Scientist: This site on the chaperone protein TorD mixes exposed hydrophobic side chains with acidic ones. How does a minibinder cover such a surface when burying charge is costly?

The target sequence is: MIKALPEENAFLIQWLSNVLGHELSEEQFNQYQEGVFEPLFQALEEEGFGKYVIGMKDALANLKADKFGYLELAADFTETFLLDGESSALPYASAYLDEEATETNLKFMDGMLDRFQLQINKESKEPSDHLCVYLEILNKLIPVVSESEQQLFVEHYLLTWLVPFYEKVQKIPTKTQFYQNTVGLLIAILTA

The starting binder is: MTAKEALERLFLRLISKLSHKLSEKTRILLQEFVDEILDNYNEDDAEEVFREFIRQIRKVRKQ

The predicted pose of the binder on its target:
């Protein structure tokens, strides 16, 4: 995790969870195109994440002249994360872990959901090992556990599958590299 | 290009990228869904039309 205040780390993790959890609405896409997020991008570039941030900005710039750029980016999200286990990088730990590691990881995640009194959104029907569930658990841990306990969670329960997930994301052919750079930014922040 | 034409192009592209393991019946059902949703298309609802297609993809993936 970057050497910053816990609130700043929690904000960055929540922002990335939102970006990786669903496609951008037209309104959200327009906010990016209008520069609403430029102060955040500049701060991240100053913290040493410029490689990924510039890649995200290049992807957004490539869509700026497209009347339906928000739909093209939504298609990139779908192609990257939602098609199937062969054509997309499904954002679930069980897709990247063997059977024993999956069982151990899911048992741990069920314990964390109980600890924080969280329930999986039944309307979305997302399993407990979805990336965004991990990021929500991490944000719940940040204010209440030591930095070493946060690092143990990140290293043992998140990065072990997030690394092969990112490797697969990088291989998905999409119109832009927006989501490839967003996942790379997440890992860079988590390993900073 | 119109929003309907953009959506049709994007939906056909997404269907073409689906795994070869999907049955021909499932691919036909997705194509019929695309045809139905575009026949009922409201130009002001392009974002909702795209989201409805995403819901269908997730439904097929879980089958």
């Amino acid at each position: 995790m970057i050497k910053a205040l816990p609130e700043e780390n929690a904000f960055l993790i929540q922002w990335l969870s939102n970006v990786l959890g669903h496609e951008l609405s037209e309104e959200q896409f327009n906010q990016y195109q209008e520069g609403v997020f430029e102060p955040l991008f500049q701060a991240l570039e100053e913290e040493g994440f410029g490689k990924y941030v510039i890649g995200m900005k290049d992807a957004l710039a490539n869509l700026k002249a497209d009347k339906f750029g928000y739909l093209e980016l939504a298609a990139d999200f779908t192609e990257t994360f939602l098609l199937d286990g062969e054509s997309s990088a499904l954002p679930y730990a069980s897709a990247y872990l063997d059977e024993e590691a999956t069982e151990t990881n899911l048992k741990f995640m069920d314990g964390m959901l109980d600890r924080f009194q969280l329930q999986i959104n039944k309307e979305s029907k997302e399993p407990s090992d979805h990336l965004c569930v991990y990021l929500e658990i991490l944000n719940k841990l940040i204010p209440v556990v030591s930095e070493s306990e946060q690092q143990l969670f990140v290293e043992h329960y998140l990065l072990t599958w997030l690394v092969p997930f990112y490797e697969k994301v990088q291989k998905i052919p999409t119109k832009t590299q927006f989501y490839q750079n967003t996942v790379g930014l997440l890992i860079a922040i988590l390993t900073a | 290009m119109t929003a309907k034409e953009a959506l049709e192009r994007l939906f056909l592209r997404l269907i073409s990228k689906l795994s070869h393991k999907l049955s021909e019946k499932t691919r036909i059902l997705l194509q019929e869904f695309v045809d139905e949703i575009l026949d009922n298309y409201n130009e002001d609802d392009a974002e909702e039309v795209f989201r409805e297609f995403i819901r269908q993809i997730r439904k097929v993936r879980k089958q």

Colleague: We can compare each design with the incumbent, the best so far. Every structure, gain, loss and neutral result here is computed, not measured. Edited residues belong to the binder, and the partners they touch belong to the target.

Scientist: Take Arg13 to Asp, Ser19 to Val, Lys21 to Glu and Phe50 to Val. Arg13 forms salt bridges with Glu72 and Glu79, Ser19 hydrogen-bonds to Asp84, Glu86 and Ser87, Lys21 pairs with Glu86, and Phe50 covers Leu71, Ala74 and Ala75.

Colleague: The modelled interaction gets much weaker, with no reliable placement. Acids facing acids probably repel, though lost packing and hydrogen bonds could also contribute.

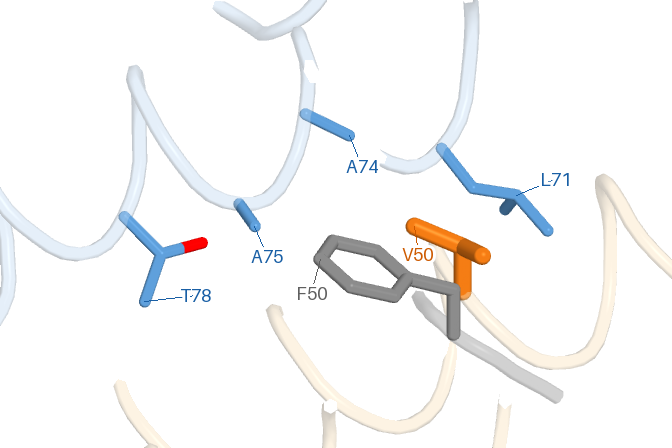
Phe50 to Val, with the old side chain gray, the new one orange, and target Leu71, Ala74, Ala75 and Thr78 blue. Dashes in these pictures mark polar contacts in a single prediction; the text follows the consensus of the predictions, so the two can differ.

Scientist: What about Ala3 to Tyr with Arg9 to Asn? Ala3 rests on Phe68, while Arg9 has no lasting partner.

Colleague: A large predicted loss. Tyr3 reaches Phe68, Tyr70 and Leu71, and Asn9 stays unengaged, so the contacts don't explain it.

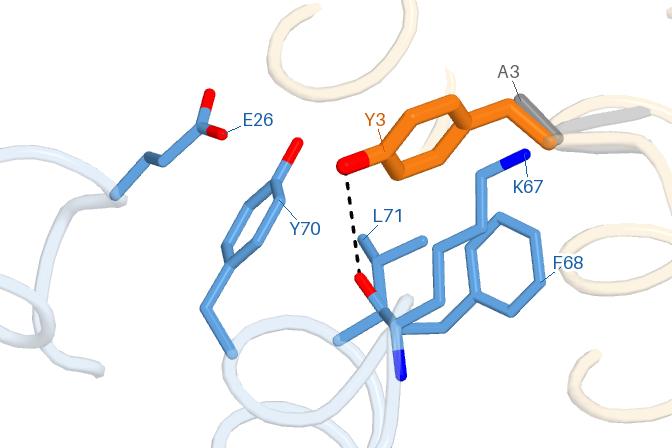
Ala3 to Tyr near target Phe68, Tyr70 and Leu71.

Scientist: And Leu14 to Lys with Lys62 to Gln? Leu14 lies against Thr78 and Glu79; Lys62 only grazes Lys125.

Colleague: This is predicted to bind far more weakly, and its position is uncertain. Burying lysine's charge where leucine fitted is a plausible cause.

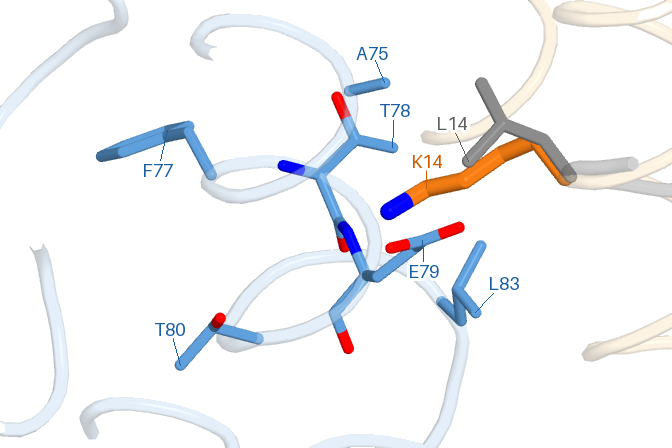
Leu14 to Lys, overlaid on the incumbent's pose, near target Thr78 and Glu79.

Scientist: How about Ala6 to Lys alone? That first-helix alanine touches Phe68.

Colleague: The modelled interface improves, making this the incumbent. Lys6 lies along Phe68 and Glu72 and forms salt bridges with Asp66 and Glu72. Its hydrocarbon stem apparently suits the ring while its charged tip reaches the acids.

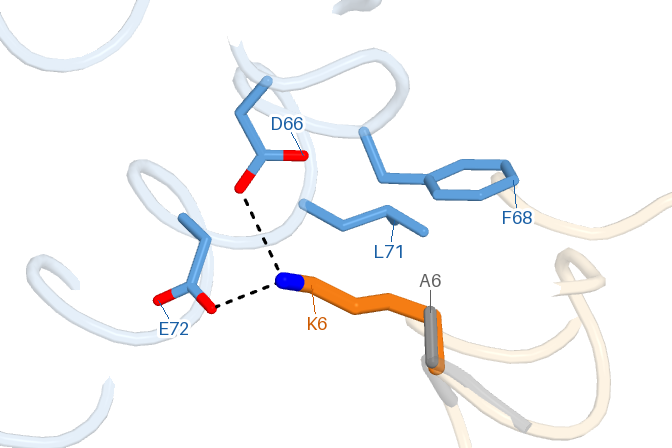
Ala6 to Lys beside target Asp66, Phe68 and Glu72.

Scientist: Suppose we add Ala3 to Asn and Glu47 to Asn. Ala3 touches Phe68; Glu47, on the third helix, meets Ser25 and hydrogen-bonds to Glu26's backbone, near that residue's negative charge.

Colleague: The pair is predicted to be very harmful. Asn3 keeps Phe68, Asn47 meets Tyr70, and binder Arg51 gains a salt bridge to Glu23, but Lys6 loses Asp66. Evidently, removing a likely repulsion is not enough.

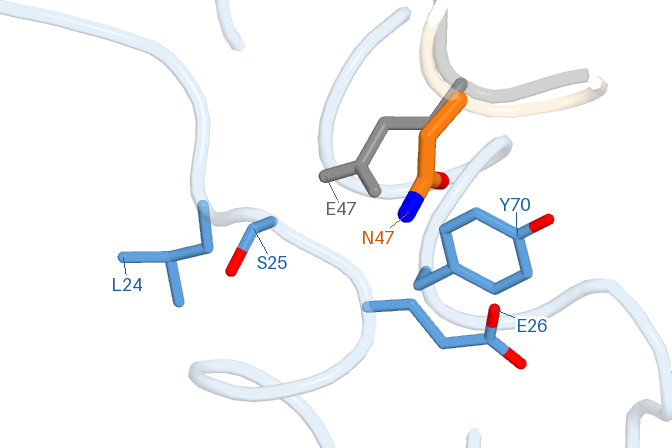
Glu47 to Asn near target Ser25, Glu26 and Tyr70.

Scientist: What of Ala3 to Leu, Leu18 to Val, Glu47 to Met and Ile54 to Val? Ala3 and Glu47 start with those same partners, Leu18 touches Leu83, and Ile54 touches Leu82.

Colleague: A predicted gain, and all four edits join Lys6 in the incumbent. Leu3 and Val18 keep their partners, Val54 meets Thr78, and Met47 settles against Tyr70 and Ala74. Elsewhere, binder Lys17 gains Leu83, Lys21 gains Asp84 and Arg51 gains Glu23, while binder Ser19 and Arg61 lose backbone hydrogen bonds. Replacing an acid with nonpolar packing may help, but no edit is isolated.

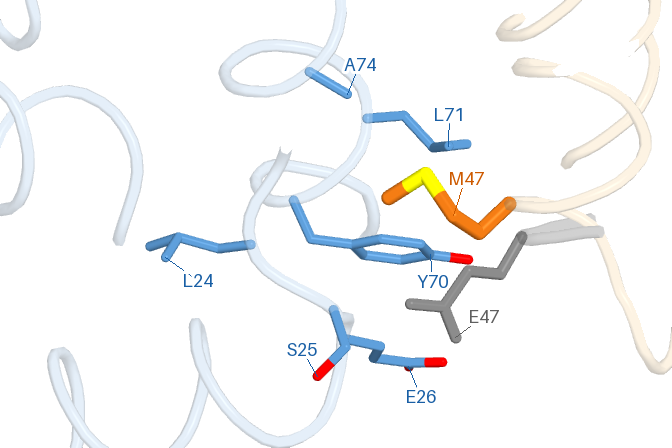
Glu47 to Met near target Glu26, Tyr70 and Ala74.

Scientist: What does Arg13 to Trp do? The arginine pairs with Glu72 and Glu79.

Colleague: The modelled interface deteriorates sharply, leaving no dependable arrangement. Tryptophan is bulky and neutral, so this acidic patch probably needs the positive charge.

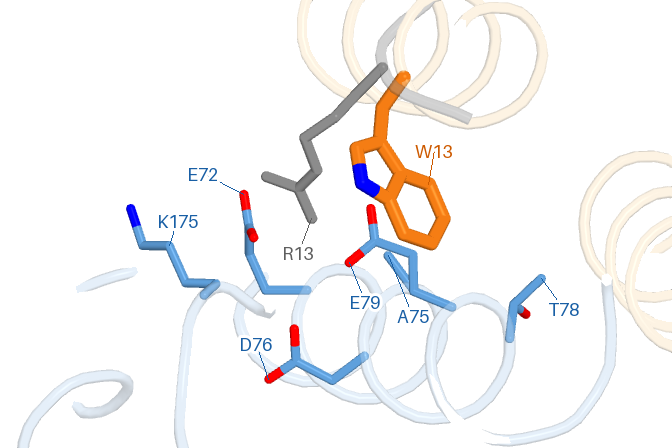
Arg13 to Trp, overlaid on the incumbent's pose, near target Glu72, Asp76 and Glu79.

Scientist: And Leu10 to Ile, where leucine rests on Leu71?

Colleague: Predicted binding is essentially unchanged, so the incumbent stays. Ile10 keeps Leu71 and adds Glu72, while binder Arg61 adds contacts with Leu83 and Asp84. A similarly sized hydrophobe seems to serve equally well.

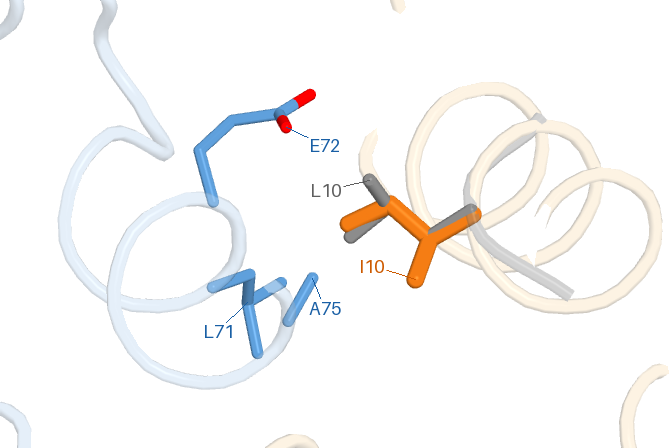
Leu10 to Ile beside target Leu71, Glu72 and Ala75.

Scientist: What about His20 to Ser? The histidine just brushes Glu86.

Colleague: It is predicted to be harmless, but isn't kept. Ser20 has no persistent partner, suggesting that the original contact contributes little.

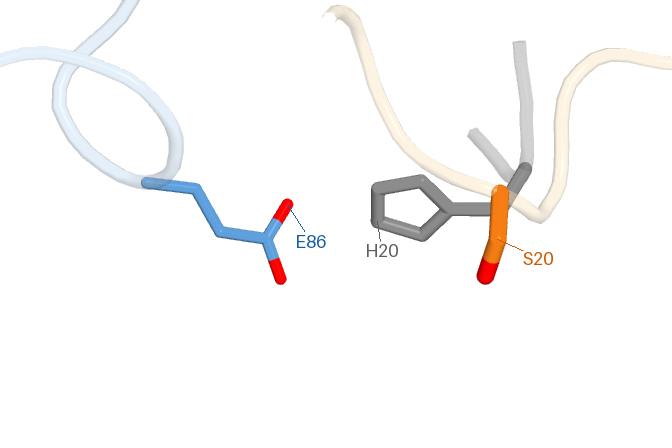
His20 to Ser near target Glu86.

Scientist: Consider Leu7 to Arg, Leu10 to Phe, Lys17 to Gln and Lys21 to His. Both leucines touch Leu71. Lys17 contacts Glu79, Leu83, Ser87 and Pro173's backbone; Lys21 engages Asp84, Glu86 and Ser87.

Colleague: The predicted loss is large, with no trustworthy pose. Likely causes are reduced positive charge near the acids and disrupted packing around Leu71.

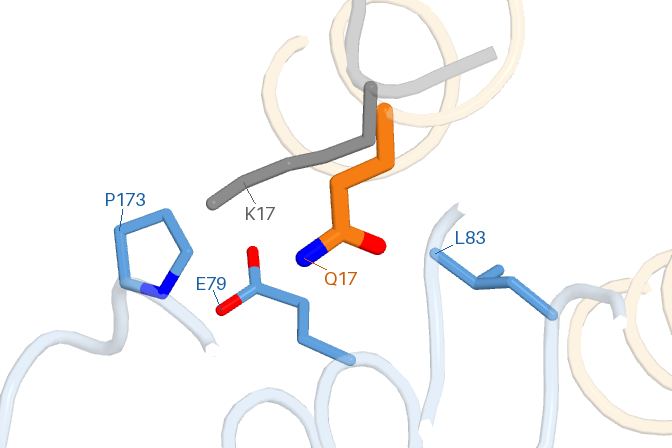
Lys17 to Gln, overlaid on the incumbent's pose, near target Glu79, Leu83 and Pro173.

Scientist: How does Met47 to Trp fare? Methionine sits against Tyr70 and Ala74.

Colleague: The modelled interaction gets weaker. Trp47 keeps both partners and adds Glu23, Leu24, Ser25 and Leu71. Touching more is not necessarily fitting better; perhaps the rigid ring adapts less well than methionine.

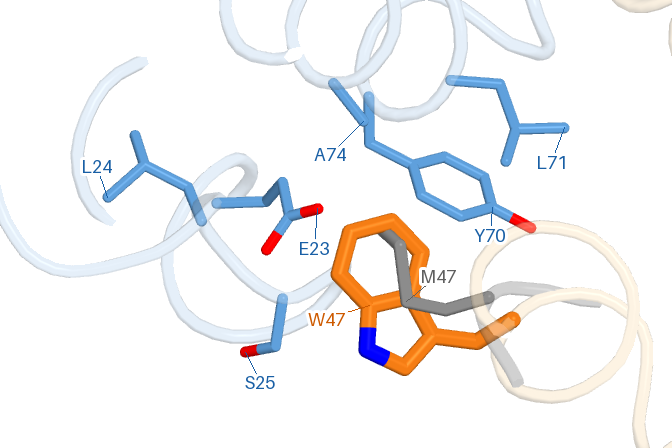
Met47 to Trp among target Glu23, Leu24, Tyr70 and Ala74.

Scientist: Take Leu14 to Tyr, Lys17 to Tyr, Ala46 to Ile and Arg61 to His. Leu14 meets Thr78 and Glu79, Lys17 lies across Glu79 and Leu83, Ala46 skims Tyr70 and Leu71, and Arg61 pairs with Asp84.

Colleague: This design is predicted to bind much more weakly and cannot be placed with confidence. Crowding and lost positive charge may both contribute.

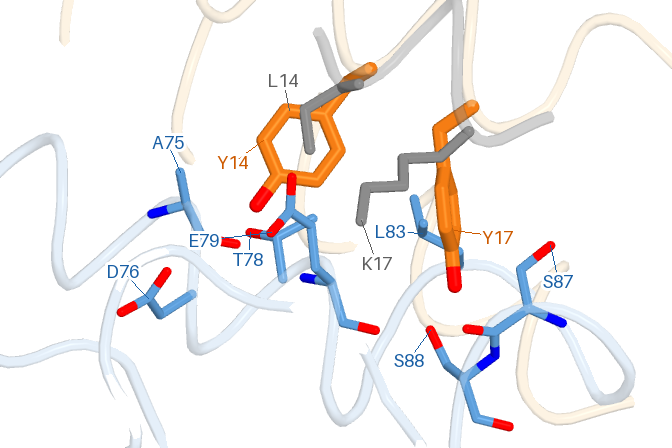
Leu14 to Tyr and Lys17 to Tyr, overlaid on the incumbent's pose, near target Thr78, Glu79 and Leu83.

Scientist: And Arg9 to Lys with Lys17 to Asp? Arg9 still lacks a regular partner, and Lys17 sits against Glu79 and Leu83.

Colleague: The modelled interface deteriorates badly, and its geometry is unresolved. Since the Arg9 edit is conservative, suspicion falls on placing an acid beside Glu79.

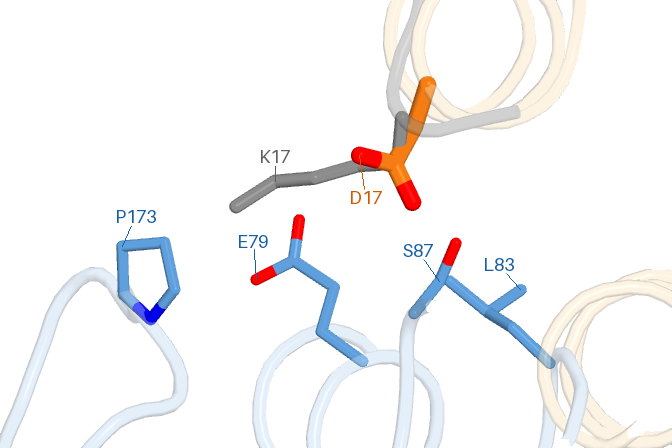
Lys17 to Asp, overlaid on the incumbent's pose, near target Glu79, Leu83 and Pro173.

Scientist: What of Lys6 to Arg, Leu10 to Tyr, Phe50 to Trp and Arg58 to Phe? Lys6 engages Asp66, Phe68 and Glu72, Leu10 and Phe50 share Leu71, and Arg58 touches Leu82 and hydrogen-bonds to its backbone.

Colleague: Together they are predicted to be very harmful, and no convincing complex emerges. Larger rings may overcrowd Leu71, though the edits can't be separated.

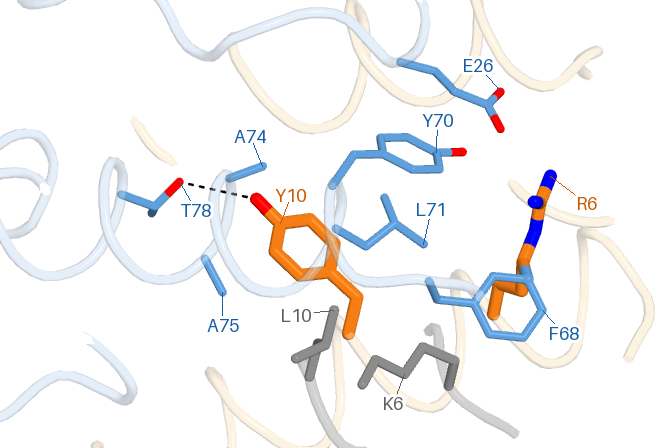
Lys6 to Arg and Leu10 to Tyr near target Phe68, Tyr70 and Leu71.

Scientist: Suppose we combine Leu7 to Val, Leu10 to Phe, Lys17 to Leu and Phe50 to Asn. Leu7, Leu10 and Phe50 surround Leu71, while Lys17 covers Glu79 and Leu83.

Colleague: The modelled interaction gets far weaker, without a credible pose. This probably disturbs the hydrophobic cluster as well as removing a useful charge.

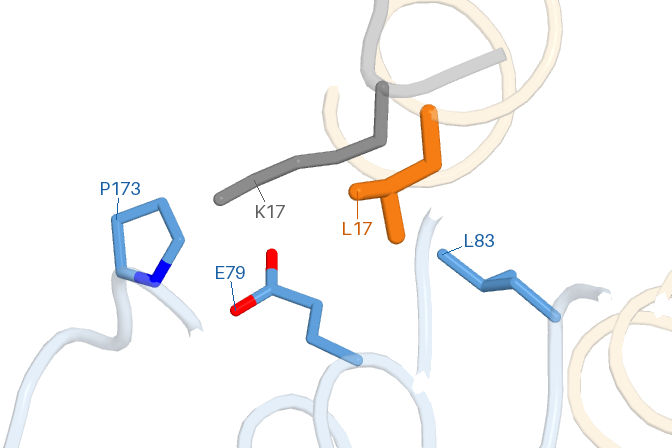
Lys17 to Leu, overlaid on the incumbent's pose, near target Glu79, Leu83 and Pro173.

Scientist: How about Arg51 to Gln with Arg61 to Leu? These third-helix arginines form salt bridges with Glu23 and Asp84, respectively.

Colleague: That design is predicted to bind more tightly and becomes the incumbent. Gln51 hydrogen-bonds to Glu23, and Leu61 rests against Leu83 and Asp84. Binder Arg13 also gains a salt bridge to Asp76, and Met47 reaches Glu23. The old bridges may be worth less than the new contacts, though either edit could be responsible.

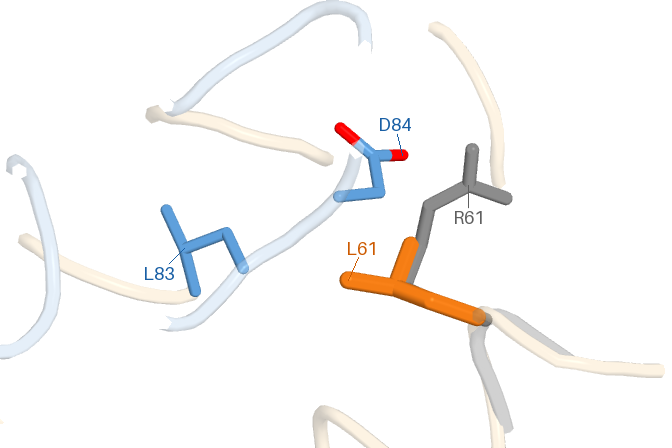
Arg61 to Leu beside target Leu83 and Asp84.

Scientist: And Thr2 to Gln? That loop residue makes only glancing contact with Phe68.

Colleague: The predicted effect is neutral, and the incumbent stands. Gln2 also merely brushes Phe68, probably too lightly to matter.

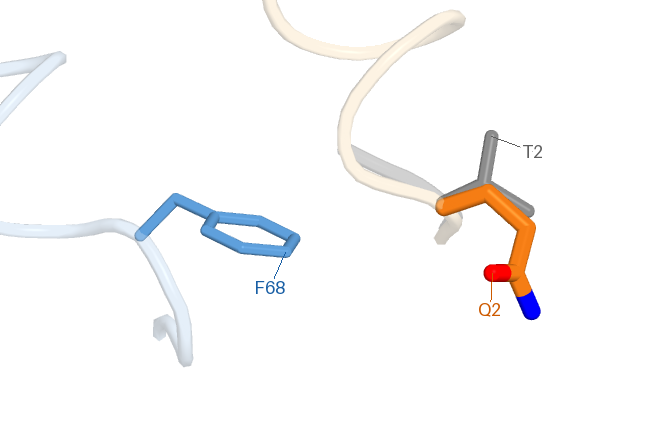
Thr2 to Gln near target Phe68.

Scientist: Consider Lys6 to Asn, Arg13 to Trp, Leu14 to Pro and Lys21 to Phe. Lys6 pairs with Asp66 and Glu72, Arg13 with Glu72, Asp76 and Glu79, and Lys21 with Asp84 and Glu86. Leu14 touches Thr78 and Glu79.

Colleague: A large predicted loss, with no reliable binding position. Trp13 is already predicted to be very harmful alone; further charge loss and a helix-breaking proline probably compound it.

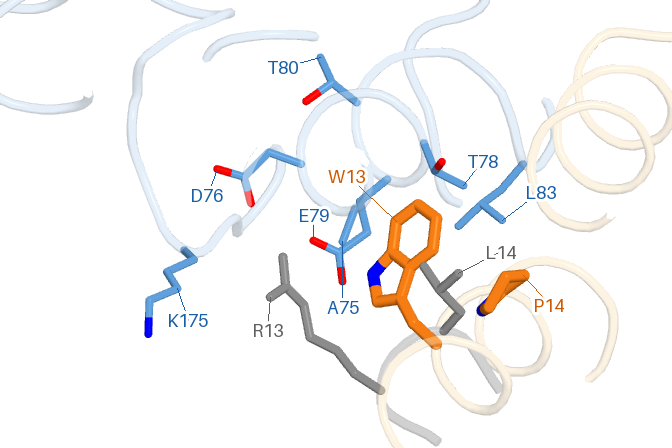
Arg13 to Trp and Leu14 to Pro, overlaid on the incumbent's pose, near target Asp76, Thr78 and Glu79.

Scientist: Which design is best overall?

Colleague: The one carrying Ala3 to Leu, Ala6 to Lys, Leu18 to Val, Glu47 to Met, Arg51 to Gln, Ile54 to Val and Arg61 to Leu. It is predicted to bind much more tightly than the start, with a confidently modelled interface.

Its sequence is: MTLKEKLERLFLRLISKVSHKLSEKTRILLQEFVDEILDNYNEDDAMEVFQEFVRQIRKVLKQ

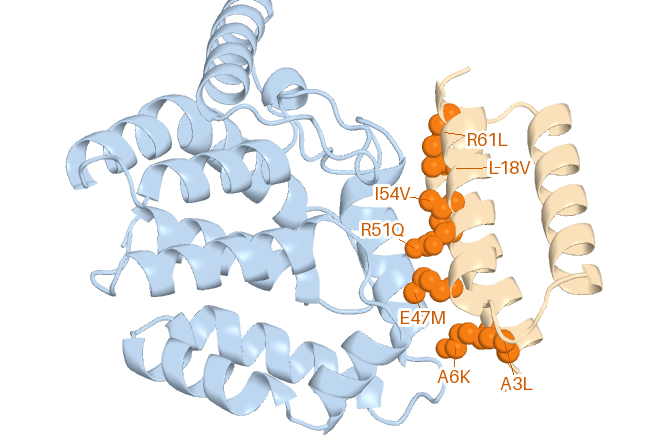
The final complex, with the target pale blue, the binder pale orange, and side chains that differ from the start as orange spheres.

Scientist: So what does this target want from a binder?

Colleague: The predictions favor long, positive side chains along the first helix: Lys6 facing Asp66 and Glu72, Arg13 facing Glu72, Asp76 and Glu79, Lys17 facing Glu79, and Lys21 facing Asp84 and Glu86. Single edits support Lys6 and Arg13; the evidence for the others comes from combinations.

They also favor moderately sized hydrophobes alongside those charges: Leu3 on Phe68, Leu7 and either Leu10 or Ile10 on Leu71, Leu14 and Val54 on Thr78, and Val18 and Leu61 on Leu83. On the third helix, flexible Met47 covers Tyr70, Phe50 covers Ala74 and Ala75, Arg58 bonds to Leu82's backbone, and neutral Gln51 suffices beside Glu23. Binder positions 2 and 20 tolerate the edits tried.

The predictions argue against reversing or removing the first helix's interface charges, and against introducing bulky rings at the interface, most clearly tryptophan at binder positions 13 and 47. Added contacts or salt bridges alone don't ensure a predicted gain; the side chain has to suit the surface it meets.